A lysine on a helix of bacterial acylphosphatase stands out at this site, offering both a long hydrocarbon stem and a charged tip beside an exposed β-strand edge.

The target's sequence: MMKRLFIKVYGKVQGVGFRYYTQQKAQQLGLKGWVRNEMDGSVEIEAEGDEMPLSELISFIKKGASPHGRVDQIEVVEKEPKENEKKFTIQY

The starting minibinder, 64 residues long: MKLIIDRDLNLKEFSPPDFVREIMRILREAKKRGVKEVRVIIDLSDPGPAIELEVDVEDVKDEN

A model of the two together, with the target as the first chain:
Amino acid sequence: MMKRLFIKVYGKVQGVGFRYYTQQKAQQLGLKGWVRNEMDGSVEIEAEGDEMPLSELISFIKKGASPHGRVDQIEVVEKEPKENEKKFTIQY
Amino acid sequence: MKLIIDRDLNLKEFSPPDFVREIMRILREAKKRGVKEVRVIIDLSDPGPAIELEVDVEDVKDEN
């Protein structure tokens, strides 16, 4: 069943390769969507796919995603699926 | 707007290995109760023996 999640991640998550590792993992999981740095120092993600791949992505993020990052808080909100994305991209 | 409501959405049954599965269960349960939006907040900075989850539900009563 297709689901879409908005995920906001706080911690040491910018300047540590977080977006790159998140993109690589999401692509491995077959997820679509995007990841972006925010001006407040957080990283925002929208990911769309099946529930199990989405759960695996969140678990990956919880572990820090990057060897040099640290995740202090994750917010998750369910969104309506868009079903119009072919990739998982880094947005600027 | 952010509201914290009903910590009884099965939060006390969370375990570290399966907490992500519990996040998805919380989202499903809130939808069944007719909640318009659920924001699950996972605070990993808490120095406790277990991961605590706070479930916030945005109440949009002011849209009408």

All structures and outcomes here are computed rather than measured, and may be mistaken.

At the start, the binder's first helix lies against the target's helix, with Phe19 on that lysine, target Lys62. Binder residues 40, 42, 44 and 45, in the second strand and following loop, make backbone hydrogen bonds along the target's strand edge. Each round applies swaps to the reference, the best binder so far, and is judged against it.

What does p.Arg28Asn/p.Arg39Tyr do to the starting design?

Prediction: The pair is predicted to weaken binding. In the reference, helical Arg28 forms a salt bridge with target Glu51, and strand residue Arg39 forms one with target Glu75. Neutral replacements cannot supply these charge pairs, a plausible cause, though the variant cannot be placed reliably on the target.

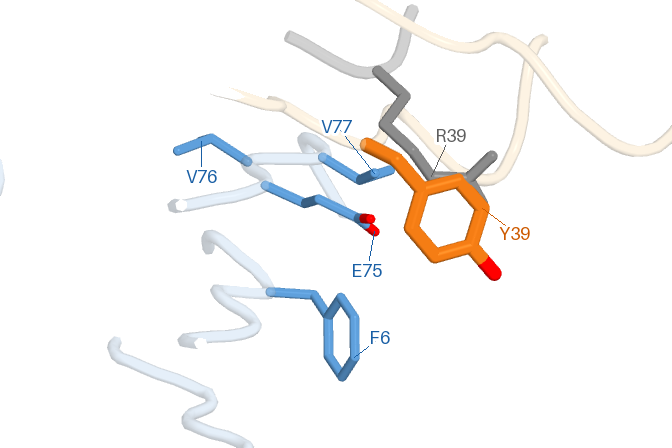
Binder p.Arg39Tyr is overlaid on the earlier pose near target Glu75 and Val77, with the old side chain gray, the new one orange and target residues blue. Only one of the repeated predictions is pictured each time, with dashes for its possible hydrogen bonds; only those that persist from model to model count as bonds in the text.

How does p.Arg28Asn/p.Glu37Ile/p.Ile42Tyr compare?

Prediction: It underperforms in silico, and its docking is uncertain. Arg28's charge again disappears, Glu37 is replaced where it rests on target Val77, and a large ring arrives where Ile42 pairs with target Ile74. Lost attraction or crowding could be responsible.

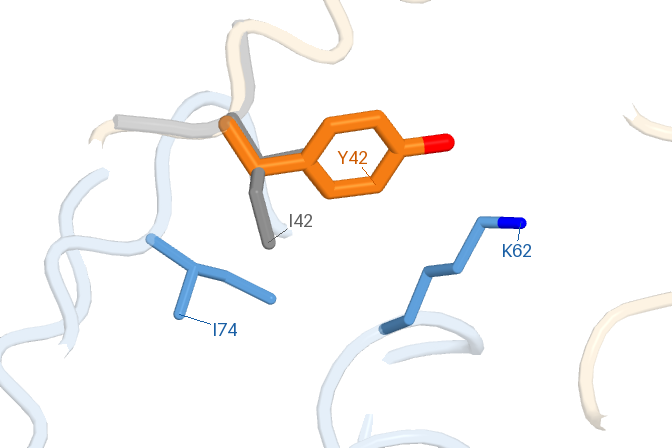
Binder p.Ile42Tyr is shown with target Lys62 and Ile74.

What follows from p.Val20Ala?

Prediction: This swap is predicted to strengthen binding and enters the reference. Alanine touches the same target residues as valine: Ser55, Ile58 and Ser59. Its smaller size probably lets the helices settle together, since binder Pro16 now meets target Ser59 and Lys62, and binder Phe14 gains a backbone hydrogen bond to that lysine.

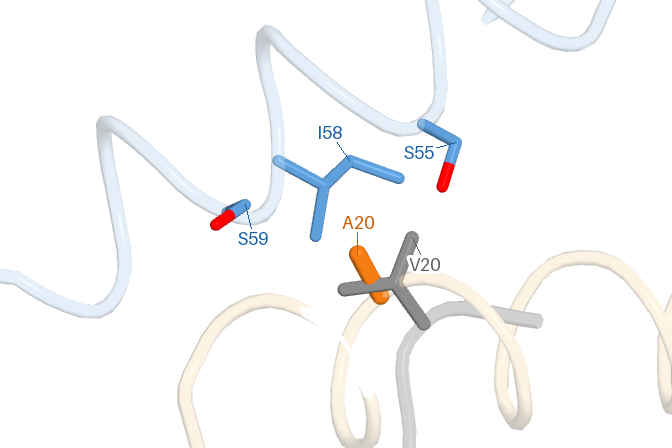
Binder p.Val20Ala is shown with target Ser55, Ile58 and Ser59.

How does p.Val40Ile/p.Ile42Ala fare?

Prediction: Predicted affinity is much lower, with no dependable placement. In the reference, these strand positions bond to the backbones of target Val76 and Ile74. Enlarging one side chain while shrinking the other may upset the pairing, but this round cannot separate their effects.

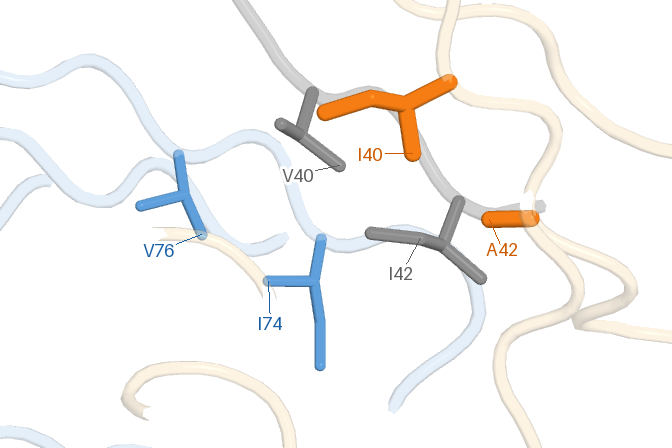
Binder p.Val40Ile/p.Ile42Ala is overlaid on the earlier pose beside target Ile74 and Val76.

What about p.Lys12Gln/p.Val38Lys/p.Arg39Trp?

Prediction: The trio is predicted to diminish binding sharply, leaving the new contacts uncertain. Loop residue Lys12 and strand residue Val38 only graze the target, whereas Arg39 lies across target Glu75 and Val77. Tryptophan cannot replace its salt bridge, and lysine at 38 may put charge in an awkward place.

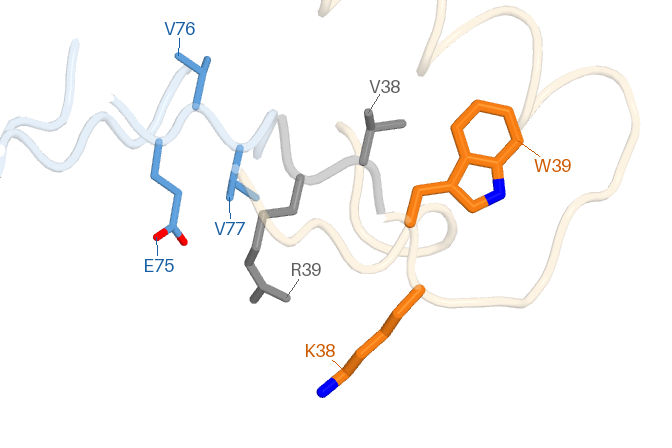
Binder p.Val38Lys/p.Arg39Trp is overlaid on the earlier pose beside target Glu75, Val76 and Val77.

Where does p.Val40Glu/p.Ile42Met lead?

Prediction: It underperforms badly in silico and finds no convincing orientation. Both swaps fall where the binder's strand pairs with the target's. Glutamate may be costly to bury near hydrophobic target Val76, and methionine may be too long for its space.

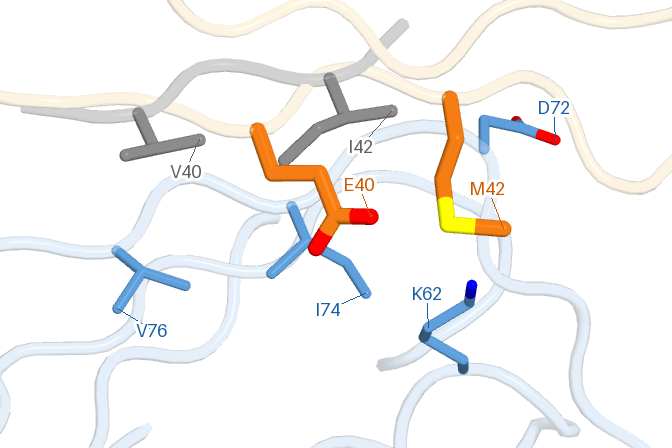
Binder p.Val40Glu/p.Ile42Met appears with target Lys62, Asp72, Ile74 and Val76.

What is the effect of p.Asp43Asn/p.Glu52Arg?

Prediction: Predicted affinity is higher, and both swaps carry forward. Asp43 lightly brushes target Asp72 and Gln73, while asparagine brushes only the former. Binder position 52, in the third strand, makes no lasting contact either way, but binder Ile42 now nestles against target Ile74. Less negative charge near the target's acidic strand may ease repulsion, though neither swap can be credited alone.

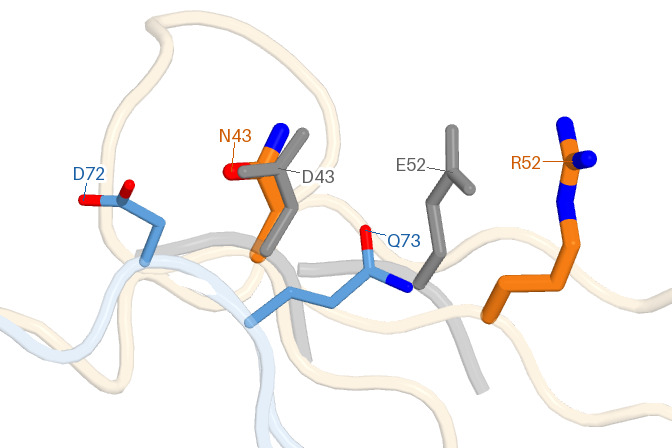
Binder p.Asp43Asn/p.Glu52Arg appears with target Asp72 and Gln73.

What happens with p.Leu3Lys?

Prediction: Predicted affinity is essentially unchanged, so the reference stays. Neither side chain at this first-strand position engages the target steadily, which probably explains the indifference.

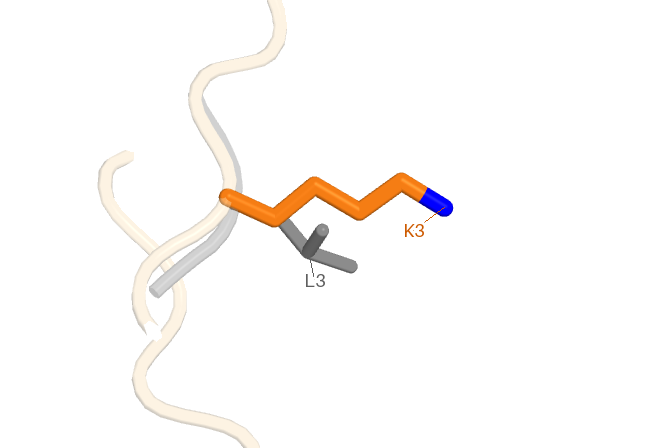
Binder p.Leu3Lys is shown with no target residue near enough to draw.

How does p.Pro17Glu/p.Ile42Ala/p.Ser45Thr perform?

Prediction: The set is predicted to boost binding and becomes the reference. Where helical Pro17 only skims target Ser59, glutamate forms a salt bridge with target Lys63. Ala42 gives up packing against target Ile74 but keeps the backbone bond, and Thr45 leans on target Asp72 in place of serine's backbone bond.

Binder Pro16 and Leu44 also gain packing against target Lys62, while binder Lys12 loses a backbone bond to it and Leu44 leaves target Ile74. The new charge pair is an attractive explanation, but it is not tested alone.

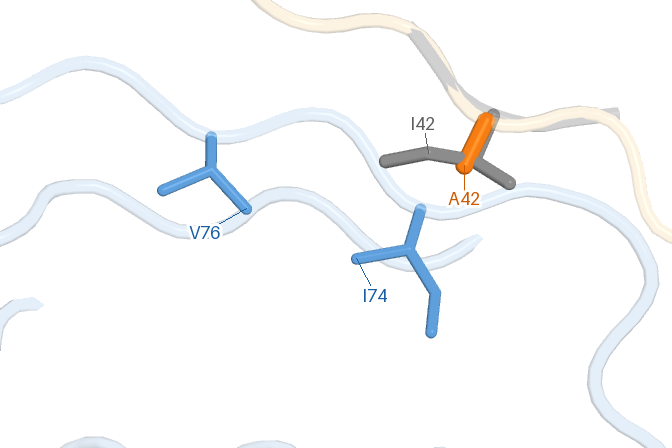
Binder p.Ile42Ala is drawn beside target Ile74 and Val76.

What comes of p.Ala20Ser?

Prediction: It roughly ties in silico, and Ala20 stays. Serine keeps alanine's helix contacts and adds hydrogen bonds to the side chain and backbone of target Ser55. These may merely repay the cost of stripping water from its hydroxyl.

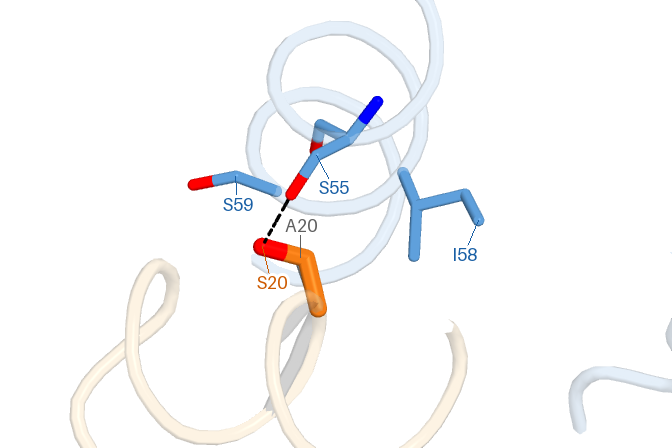
Binder p.Ala20Ser is drawn beside target Ser55, Ile58 and Ser59.

How does the design respond to p.Arg28His/p.Ala42His?

Prediction: The swaps are predicted to weaken binding greatly. His28, shorter and mostly neutral, loses arginine's packing and salt bridge with target Glu51. His42 keeps the strand pairing and hydrogen-bonds to target Lys62, but binder Phe14 and Leu44 lose hold of that lysine, and binder Met24 leaves target Leu5. The ring may win one bond by displacing other contacts.

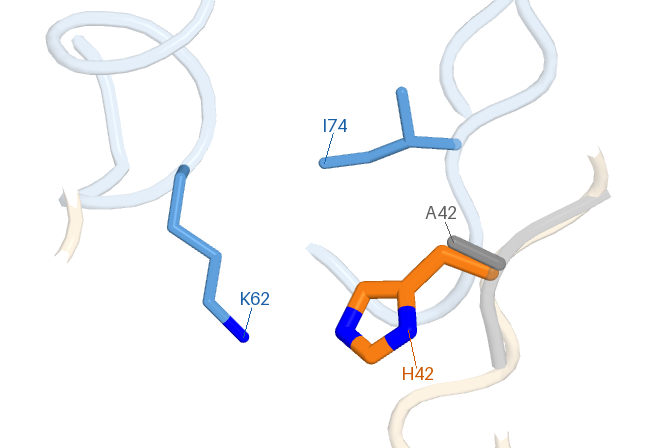
Binder p.Ala42His is shown with target Lys62 and Ile74.

What does p.Met24Lys/p.Lys31Trp bring?

Prediction: Predicted affinity is lower. Helical Met24 covers target Leu5, Glu51 and Ser55, whereas lysine retains only the glutamate contact, perhaps because its charge suits the partly hydrophobic patch poorly. Further along the helix, Trp31 escapes the like charge of target Lys3 but forfeits a salt bridge with target Glu78. A new hydrogen bond from binder Asn43 to target Gln73 apparently does not compensate.

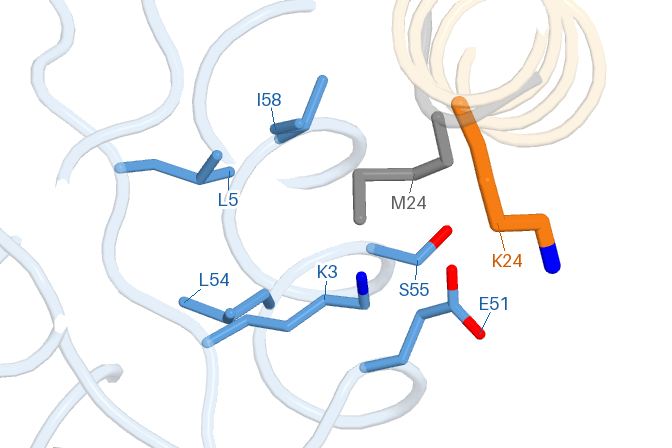
Binder p.Met24Lys appears among target Leu5, Glu51, Leu54 and Ser55.

And p.Lys31Ile/p.Val40Ile/p.Leu53Ile?

Prediction: This variant underperforms in silico. Ile31 touches target Glu78 without lysine's salt bridge, Ile40 retains the backbone bond to target Val76, and third-strand position 53 stays out of contact. Although binder Leu27, Asn43 and Leu44 gain contacts, the missing charge pair or extra bulk at 40 may outweigh them.

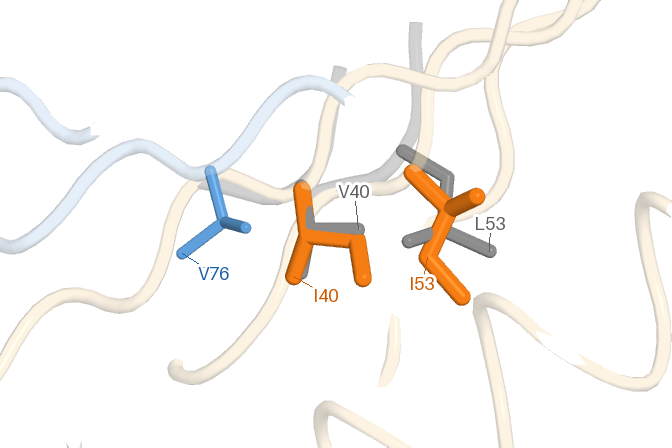
Binder p.Val40Ile/p.Leu53Ile appears with target Val76.

What results from p.Pro16Ile/p.Leu27Ala/p.Glu37Val?

Prediction: Together they are predicted to diminish binding severely, and no trustworthy complex emerges. In the reference, Pro16 fits against target Ser59, Lys62 and Lys63, helical Leu27 makes only glancing contacts, and Glu37 rests on target Val77. Losing proline's rigid ring at the helix start could matter, as could losing leucine's bulk.

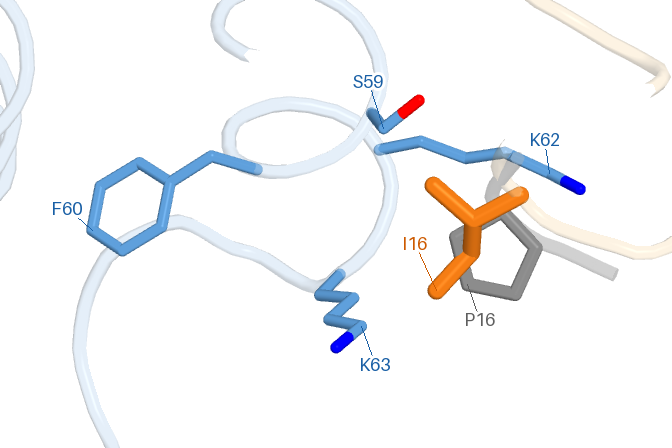
Binder p.Pro16Ile is drawn with target Ser59, Lys62 and Lys63.

How does p.Asp8Pro/p.Glu22Leu turn out?

Prediction: Modelled affinity holds about level, and the reference is retained. Neither loop position 8 nor helix position 22 has a persistent target contact, before or after. Binder Leu11 gains a backbone bond to target Lys62 and binder Leu44 reaches target Ile74, without evident benefit.

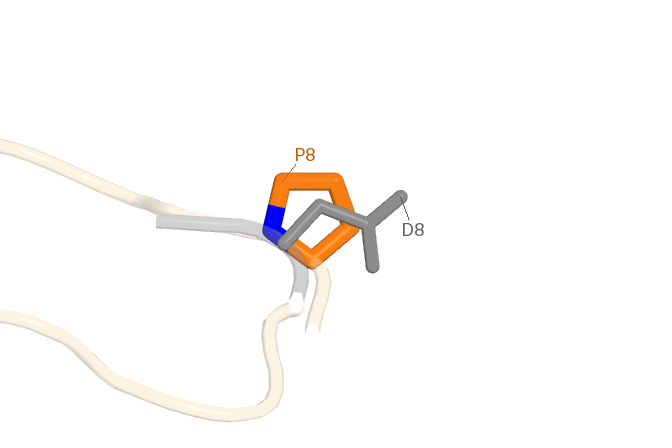
Binder p.Asp8Pro is shown with no target residue in drawing range.

What does p.Phe14Asn/p.Ser15Met/p.Val38Ala do?

Prediction: Predicted affinity is far lower. Asn14 loses phenylalanine's backbone bond to target Lys62, and binder Pro16 slips off that lysine too. Position 15 remains out of contact and 38 remains marginal, while binder Leu27 and Leu44 gain packing on the target's strand. Phenylalanine may hold its loop in shape, or Val38 may support the fold, but the contacts cannot settle this.

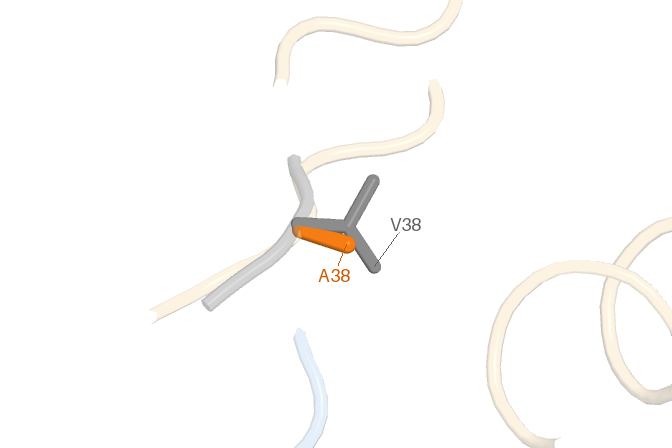
Binder p.Val38Ala is shown with no target residue close enough to include.

The best design overall is p.Pro17Glu/p.Val20Ala/p.Ile42Ala/p.Asp43Asn/p.Ser45Thr/p.Glu52Arg, which far outperforms the start in silico and has a confidently modelled interface.

Its sequence: MKLIIDRDLNLKEFSPEDFAREIMRILREAKKRGVKEVRVIANLTDPGPAIRLEVDVEDVKDEN

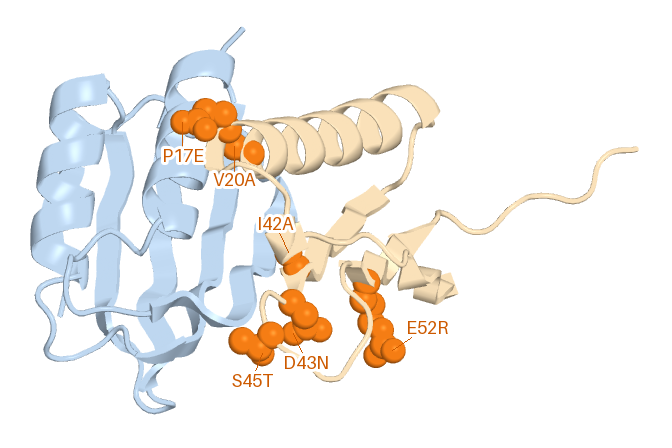
The whole final complex shows the target in pale blue and the binder in pale orange, with side chains that differ from the start as orange spheres.

Against this target, the predictions favor a binder that grips both helix and strand edge. On the binder's helix, they favor a small residue at 20, alanine or serine, which is the only gain traced to a single swap. Evidence from combined swaps supports hydrophobic Met24 and keeping Phe14 and Pro16, which join Phe19 and Leu44 around target Lys62. Along the edge, backbone bonds from binder positions 40, 42 and 44 carry the pairing, with valine preferred at 40, alanine or isoleucine accepted at 42, and neutral asparagine at 43.

Around this core, the predictions favor complementary charges: binder Glu17, Arg28, Lys31 and Arg39 opposite target Lys63, Glu51, Glu78 and Glu75, respectively. They disfavor combinations that remove those positive charges, put charge at 24 or 40, or place a long or ring-bearing side chain at 42.